User: The target is a HIRAN domain-containing protein from Cytophagales: MPKTSDSLILLECLVAGTTHRPGLREFEPQLKAGQRLALQREADSAYDDWAVKVLTEGAEPFWLGYLPEGHNETVARMLDAGFPLTGRLTHKAWEDEWLHLEIEVLMPR

The starting nanobody, numbered sequentially along its chain, is: DVQLVESGGGLVQPGGSLRLSCAASGRFFSDFIMGWFRQAPGKEREFIGAISSSGKKVYYALSEYGRFTISRDNSKNTLYLQMNSLRPEDTAVYYCAADLGILTLANGEPIYWGQGTLVTVSS

The predicted pose of the binder on its target:
């Protein structure tokens, strides 16, 4: 599956659930705006049938959080159908104890 | 940043109804889980309930008995609390709150708080 600059932006959203990610404060300096992120379907979630985790890429992915519930169903359905969706970090900032992460969900063309 | 502003508080007689609104700023309102709290004089702030970012799921505190209804309108960036059959014990400052996780919101640790609106239930 090609992953090129020819990707479509399906949505822009925040990353939910970052406040209580263990080790995130120590990890955050490694996050860079523009980096790609993995989207991982969590089909067995007790909380959300459409849960999608957001993680860094690489040999030891760091779990950043989830796509927000209001935006995740279509992405989850596309992941279930085998589409190779990814994320891209577009902005990061600390707001007191909350790490504000903005991302794009991308589909290759 | 999100700013939250409650409105609709005031004096109401027992048995009456009141609708509170919480206006939110910012383009990410539809990403947030929203909730309502209240704090009566001399008491701890109490969780009333929360509504998912899409509005499809609503979570009420166990002590709530169906007199209150939480809703939201994402096209207007507004959260609502409909309160019916009001009692003097409902007298409190009511706060809206926003978060990106249901557990942290319900535990009273949201990212954003409003300034509060006073509801007084008195004959």
């Amino acid at each position: 599956m090609p992953k090129t600059s020819d990707s479509l932006i399906l949505l822009e959203c925040l990353v939910a659930g970052t406040t209580h990610r263990p080790g995130l404060r120590e990890f955050e300096p490694q996050l860079k705006a523009g980096q790609r992120l993995a989207l991982q379907r969590e089909a067995d979630s007790a909380y959300d049938d459409w849960a999608v985790k957001v993680l860094t890429e690489g040999a030891e992915p760091f779990w950043l959080g989830y796509l927000p519930e209001g935006h995740n169903e279509t992405v989850a359905r596309m992941l279930d159908a085998g589409f190779p969706l990814t994320g891209r970090l577009t902005h990061k900032a600390w707001e007191d104890e909350w790490l504000h992460l903005e991302i794009e969900v991308l589909m290759p063309r | 940043d999100v700013q939250l502003v409650e409105s609709g508080g005031g004096l109401v007689q027992p048995g009456g109804s009141l609708r509170l609104s919480c206006a939110a700023s910012g383009r990410f309102f539809s990403d947030f889980i929203m909730g309502w709290f209240r704090q009566a004089p001399g008491k701890e702030r109490e969780f009333i309930g929360a509504i998912s970012s899409s509005g499809k799921k609503v979570y009420y505190a166990l002590s709530e008995y169906g007199r209150f209804t939480i809703s939201r309108d994402n096209s207007k960036n507004t959260l609502y609390l409909q309160m019916n059959s009001l009692r003097p014990e409902d007298t409190a400052v009511y706060y809206c709150a926003a978060d990106l996780g249901i557990l942290t919101l319900a535990n009273g640790e949201p990212i954003y708080w409003g300034q509060g609106t006073l509801v007084t239930v008195s004959s």

Advisor: All the structures and binding changes that follow are computed predictions, and none is confirmed by measurement.

User: The binder's F28, in CDR1, rests against the target's C13, L14 and E102. What is the verdict on F28W: tighter, looser or the same?

Advisor: Tighter, by prediction. W28 keeps those contacts and also reaches the target's E12, so the larger ring probably covers more of this strand surface. This mutant becomes the best design so far, the baseline on which further substitutions are made and judged.

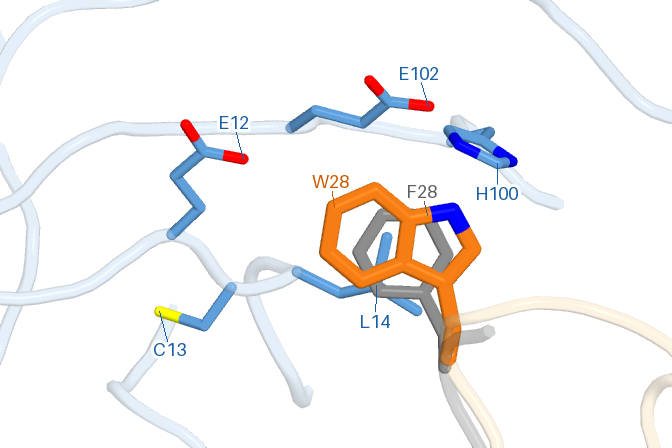
F28W near target E12, C13, L14, H100 and E102, with the old side chain gray, the new one orange and target residues blue. The close-ups each come from a single predicted structure, whose polar contacts are dashed; the discussion ignores those that don't recur across predictions.

User: In the binder's CDR2, S53 hydrogen-bonds to the target's E69 and the backbone of G70. Does S53L give the target a stronger partner?

Advisor: No, a far weaker one is predicted, and the mutant has no reliable bound arrangement. Leucine removes the hydroxyl and adds greasy bulk, which probably suits this polar loop poorly. Serine stays.

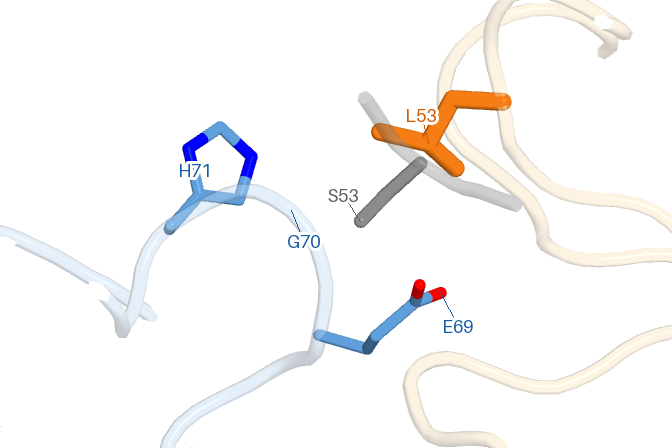
S53L beside target E69, G70 and H71.

User: The binder's L103, in CDR3, has no consistent contact with the target in this design. Does binding survive L103G intact?

Advisor: Yes, predicted binding is about the same. Glycine finds no lasting contact either. Elsewhere, binder W28 gains a hydrogen bond to target E102, while binder S54 loses one to target E69 and binder K56 loses its salt bridge to target E73. With no net benefit, L103 stays.

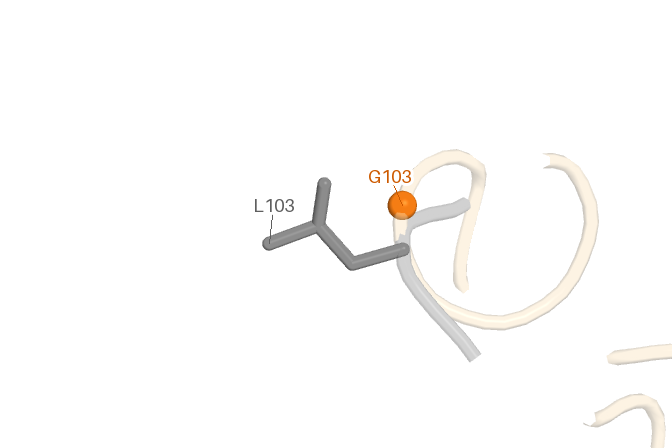
L103G, with no target residue close enough to draw.

User: I111, in the binder's CDR3, lies against the target's W98. Does I111P cost us anything?

Advisor: Yes, a great deal of predicted binding, and no trustworthy complex emerges. Proline may both give up the packing against the ring and distort the loop's backbone. I111 is kept.

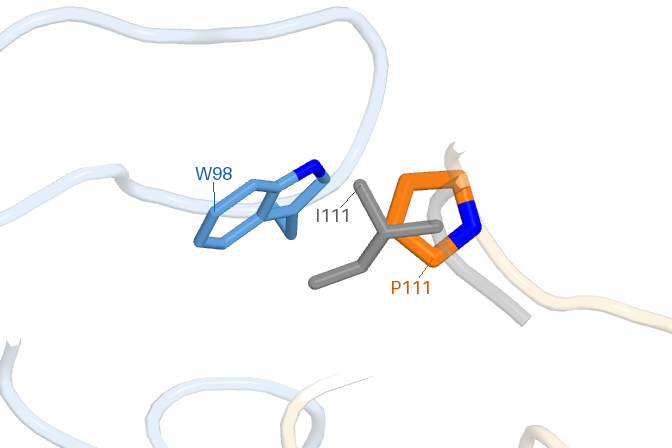
I111P next to target W98.

User: The binder's S30, in CDR1, hydrogen-bonds to the target's H71. What is the expected outcome of S30N?

Advisor: Probably diminished binding. The mutant cannot be placed with confidence, so its contacts are unknown. Asparagine can also form hydrogen bonds, but its longer amide may not fit where the hydroxyl does. S30 remains.

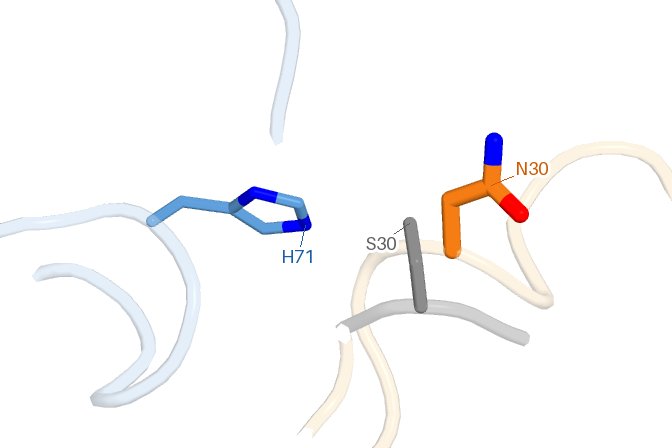
S30N alongside target H71.

User: T104, in the binder's CDR3, leans on the target's H20. Is T104D an upgrade?

Advisor: Yes, a predicted upgrade. D104 still touches H20 and adds a hydrogen bond to it, plausibly because a carboxylate is a good acceptor for histidine. Binder D1 also gains a backbone hydrogen bond to target E95, and binder D31 packs against target H71, although binder S54 and K56 lose bonds to target E69 and E73. T104D joins F28W in the best design so far.

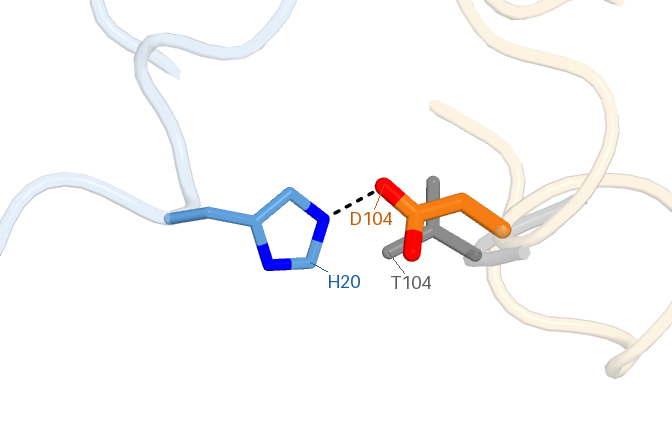
T104D with target H20.

User: The binder's P110, also in CDR3, makes no lasting target contact. Is binding tighter, looser or the same with P110Y?

Advisor: Tighter in the prediction, though tyrosine has no steady contact of its own to explain it. Binder L100 gains a backbone-to-backbone hydrogen bond with target G17, and binder S54 bonds to target E69 through backbone and side chain. Meanwhile, the binder loses W28's contact with target E12, D31's packing against target H71 and D104's hydrogen bond to target H20. Replacing proline may let the loop settle more favorably. P110Y is carried forward.

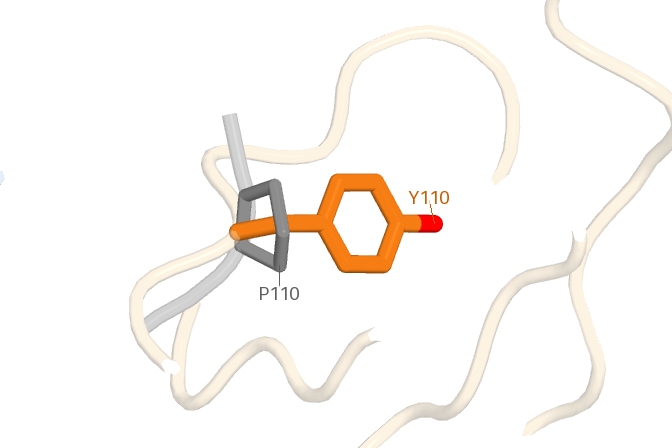
P110Y, with no target residue near enough to show.

User: In the best design so far, binder L103 now touches the target's Y47, D48 and E69. Does L103V make a stronger partner?

Advisor: No, an equivalent one is predicted. Valine reaches only E69, suggesting that the other contacts contribute little, in keeping with the earlier tolerance of glycine. Leucine stays.

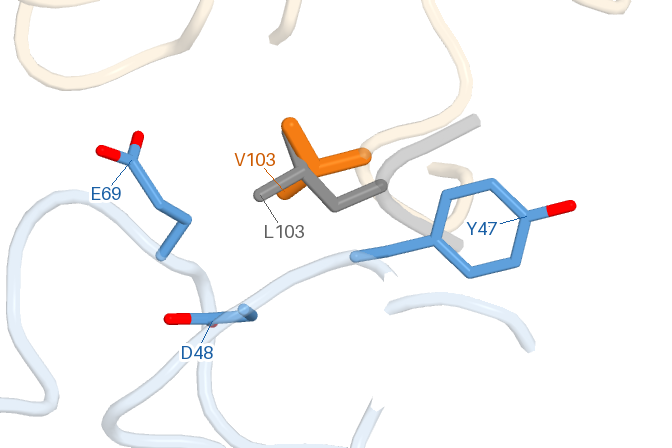
L103V near target Y47, D48 and E69.

User: Back to binder S53, with its hydrogen bonds to target E69 and G70. Does binding survive S53R intact?

Advisor: No, it is predicted to weaken. Arginine forms a salt bridge with E69 and touches target P68, but the bond to G70 disappears. Binder S54 also loses its bonds to E69, and binder D31 its contact with P68, though binder S30 gains a backbone bond to target H71. As with leucine, a large side chain seems a poor trade for serine's close hydrogen bonding, so S53 stays.

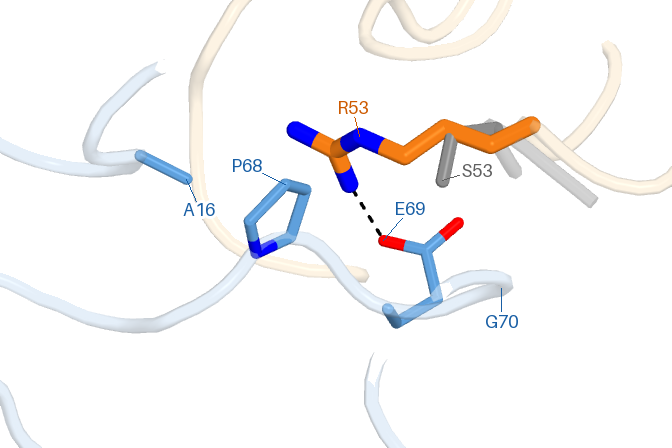
S53R among target A16, P68, E69 and G70.

User: The neighboring binder residue, S54, bonds to target E69 through both backbone and side chain. Does S54R cost us anything?

Advisor: Yes, predicted binding falls. Despite the opposite charges, arginine forms no salt bridge with E69 and instead lies against target G70. Both bonds to E69 go, as does binder S53's bond to G70, so the bulk probably disturbs the whole turn. S54 is retained.

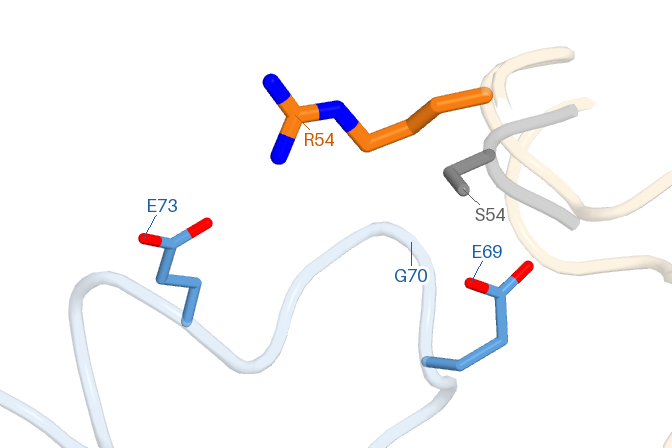
S54R beside target E69, G70 and E73.

User: What outcome is expected from I111W, at the binder position that contacts target W98?

Advisor: Probably weaker binding. Tryptophan keeps W98 and adds target T19 and E97, while binder L100 picks up target V15. These contacts do not explain the loss, although the large ring may be awkward to accommodate. Isoleucine fares better than both replacements and stays.

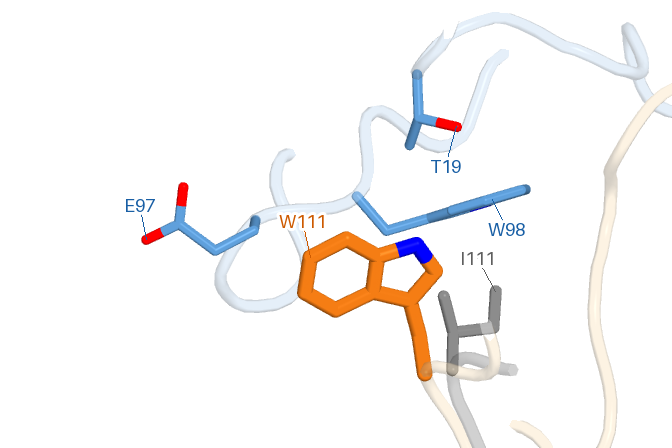
I111W with target T19, E97 and W98.

User: The binder's L100, in CDR3, nestles against target L14, A16 and W98, and its backbone bonds to target G17. Is L100D an upgrade?

Advisor: No, a large predicted downgrade. Aspartate keeps the backbone bond and hydrogen-bonds to target T18, T19 and W98, but leaves L14 and A16, and the nanobody shifts. Binder R27 loses its salt bridge to target E12, and binder W28 trades target C13 and E102 for W98 and H100. The new polar bonds apparently cannot replace a hydrophobic anchor. L100 stays.

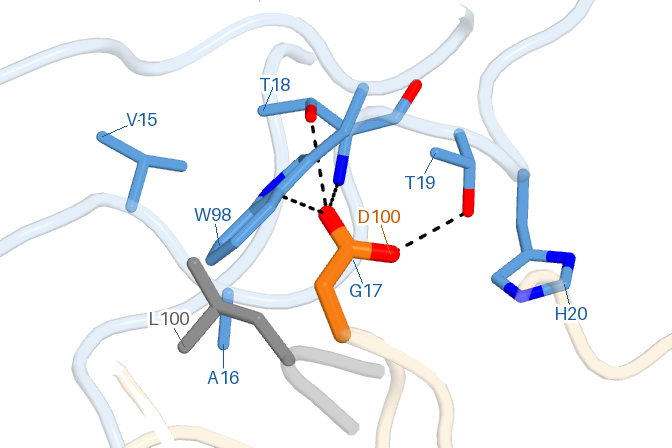
L100D near target V15 through H20 and W98.

User: Binder S30 still hydrogen-bonds to target H71. Give a verdict on S30T: tighter, looser or the same?

Advisor: About the same, as modelled. Threonine preserves the bond. Set beside the loss with asparagine, this suggests that a hydroxyl close to the backbone is what suits the site. The design keeps serine.

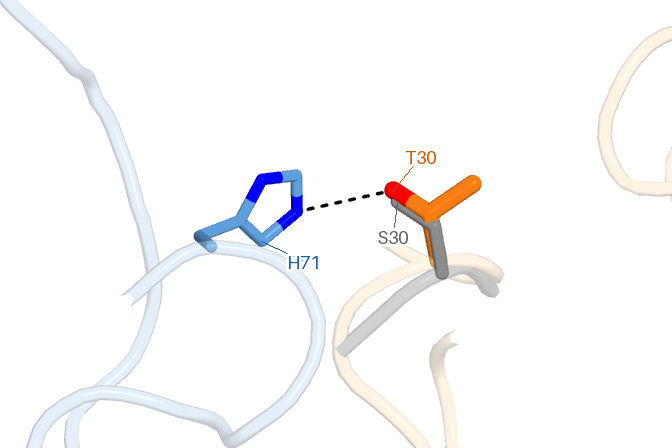
S30T next to target H71.

User: Returning to binder L100 and its patch of target L14, A16 and W98, does L100W give the target a stronger partner?

Advisor: No, a much weaker one is expected, with no dependable bound structure. Tryptophan is hydrophobic but probably too large. Together with aspartate, it suggests that both size and nonpolar character matter here. Leucine remains.

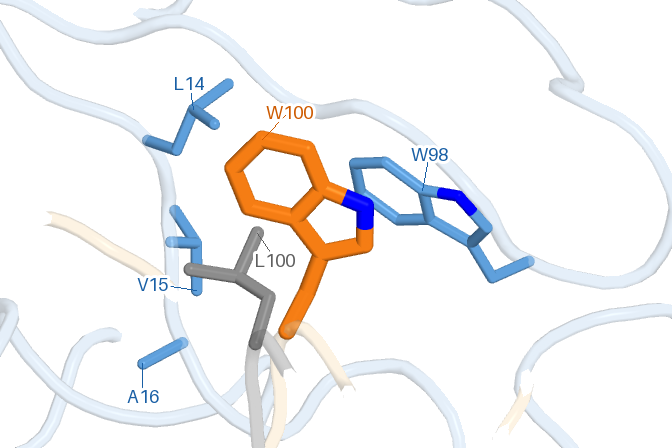
L100W beside target L14, V15, A16 and W98.

User: K56, in the binder's CDR2, forms a salt bridge with E73 on a target helix. Does binding survive K56R intact?

Advisor: Yes, it is predicted to hold. Arginine only grazes E73, which suggests that the salt bridge is a minor contributor. There is no gain, so lysine stays.

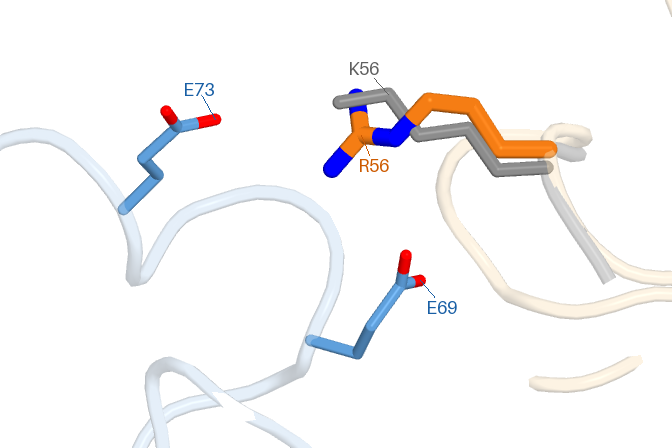
K56R near target E69 and E73.

User: I102, in the binder's CDR3, sits against target H20 and Y66. Is there a cost to I102G?

Advisor: Yes, computed binding drops. Glycine merely brushes target A16, G17 and H20. Binder G101 gains a backbone bond to H20 and binder L103 reaches Y66, but these apparently do not make up for isoleucine's packing against the rings. Glycine may also loosen the loop. I102 is kept.

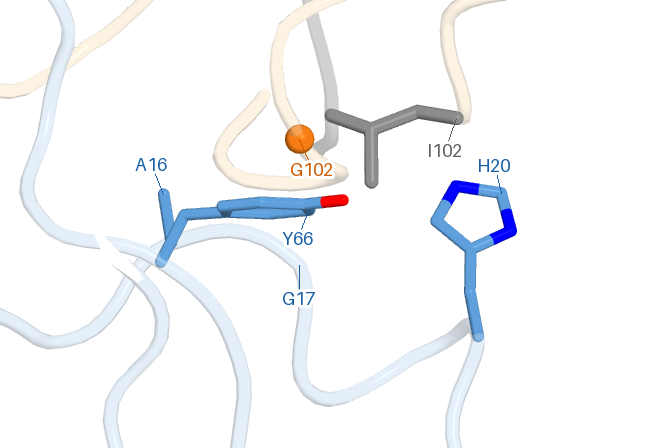
I102G among target A16, G17, H20 and Y66.

User: The binder's D31, in CDR1, touches target C13, L14 and P68, and hydrogen-bonds to the target's H71 and L14 backbone. What should we expect from D31E?

Advisor: Probably reduced binding. Glutamate keeps both hydrogen bonds but loses P68, and binder D1 loses its backbone bond to target E95. Since the charge is unchanged, the extra length is the likely problem. Aspartate stays.

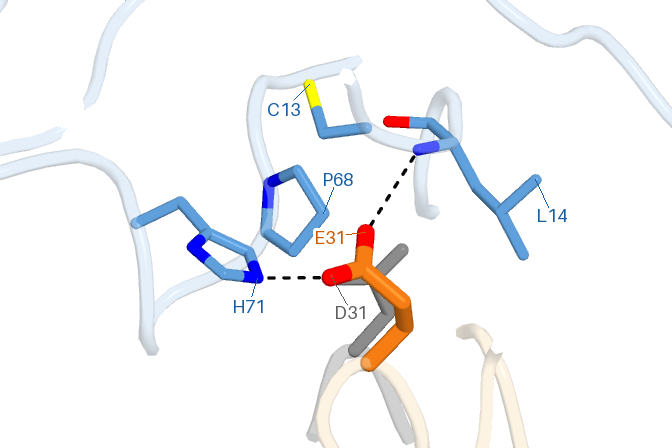
D31E with target C13, L14, P68 and H71.

User: S52, in the binder's CDR2, hydrogen-bonds to target E69. Is S52R an upgrade?

Advisor: No, a downgrade by prediction. Arginine bonds to the backbone of target Y47 but only rests against E69, with no hydrogen bond or salt bridge to it. The short hydroxyl seems better placed for that carboxylate, and S52 remains.

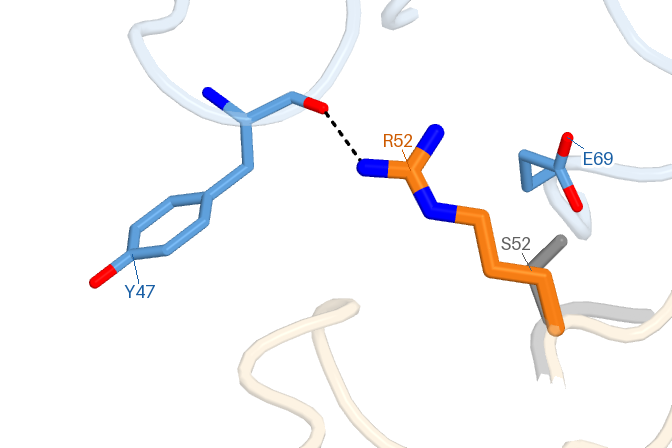
S52R alongside target Y47 and E69.

User: The binder's R27, in CDR1, makes a salt bridge with target E12. Is R27N tighter, looser or the same?

Advisor: Far looser, the prediction says, and the mutant's placement is uncertain. Asparagine is shorter and uncharged, so loss of the salt bridge is the likely cause. R27 stays.

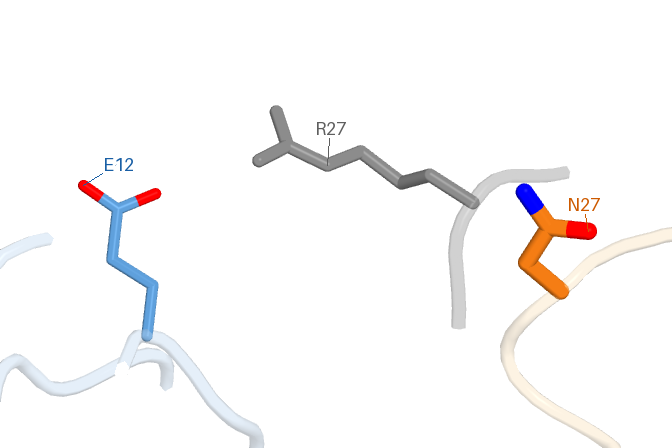
R27N beside target E12.

User: Which design is best overall, and what does this target want from a binder?

Advisor: The best carries F28W, T104D and P110Y, and is predicted to bind far better than the start: DVQLVESGGGLVQPGGSLRLSCAASGRWFSDFIMGWFRQAPGKEREFIGAISSSGKKVYYALSEYGRFTISRDNSKNTLYLQMNSLRPEDTAVYYCAADLGILDLANGEYIYWGQGTLVTVSS

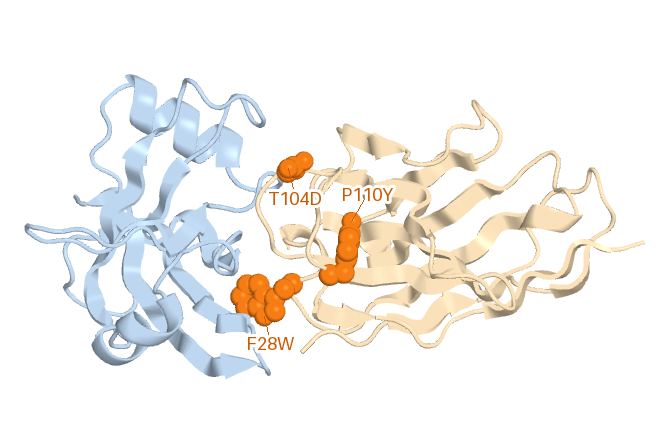
The whole final complex, with the target pale blue, the binder pale orange and the side chains changed by F28W, T104D and P110Y as orange spheres.

In the binder's CDR1, the predictions favor arginine at 27 to pair with target E12, and tryptophan at 28 to cover target C13, L14 and E102. Serine or threonine suits position 30, facing target H71, and aspartate is preferred to glutamate at 31.

In CDR2, they favor serines at 52, 53 and 54, hydrogen-bonded around target E69. Arginine fares worse at all three despite its complementary charge.

In CDR3, they favor medium-sized hydrophobic side chains: leucine at 100 against target L14, A16 and W98, isoleucine at 102 against target H20 and Y66, and isoleucine at 111 against target W98. Aspartate at 104 and tyrosine at 110 help for less certain reasons, since D104 ends up against target Y47 without its bond to H20, and Y110 appears to act indirectly. Binder positions 56 and 103 tolerate the substitutions tried.

The predictions argue against bulk in the serine turn, aspartate or tryptophan at 100, glycine at 102, proline or tryptophan at 111, and giving up the long, charged side chain at 27. They favor side chains that fit their site over ones that simply touch more of the target.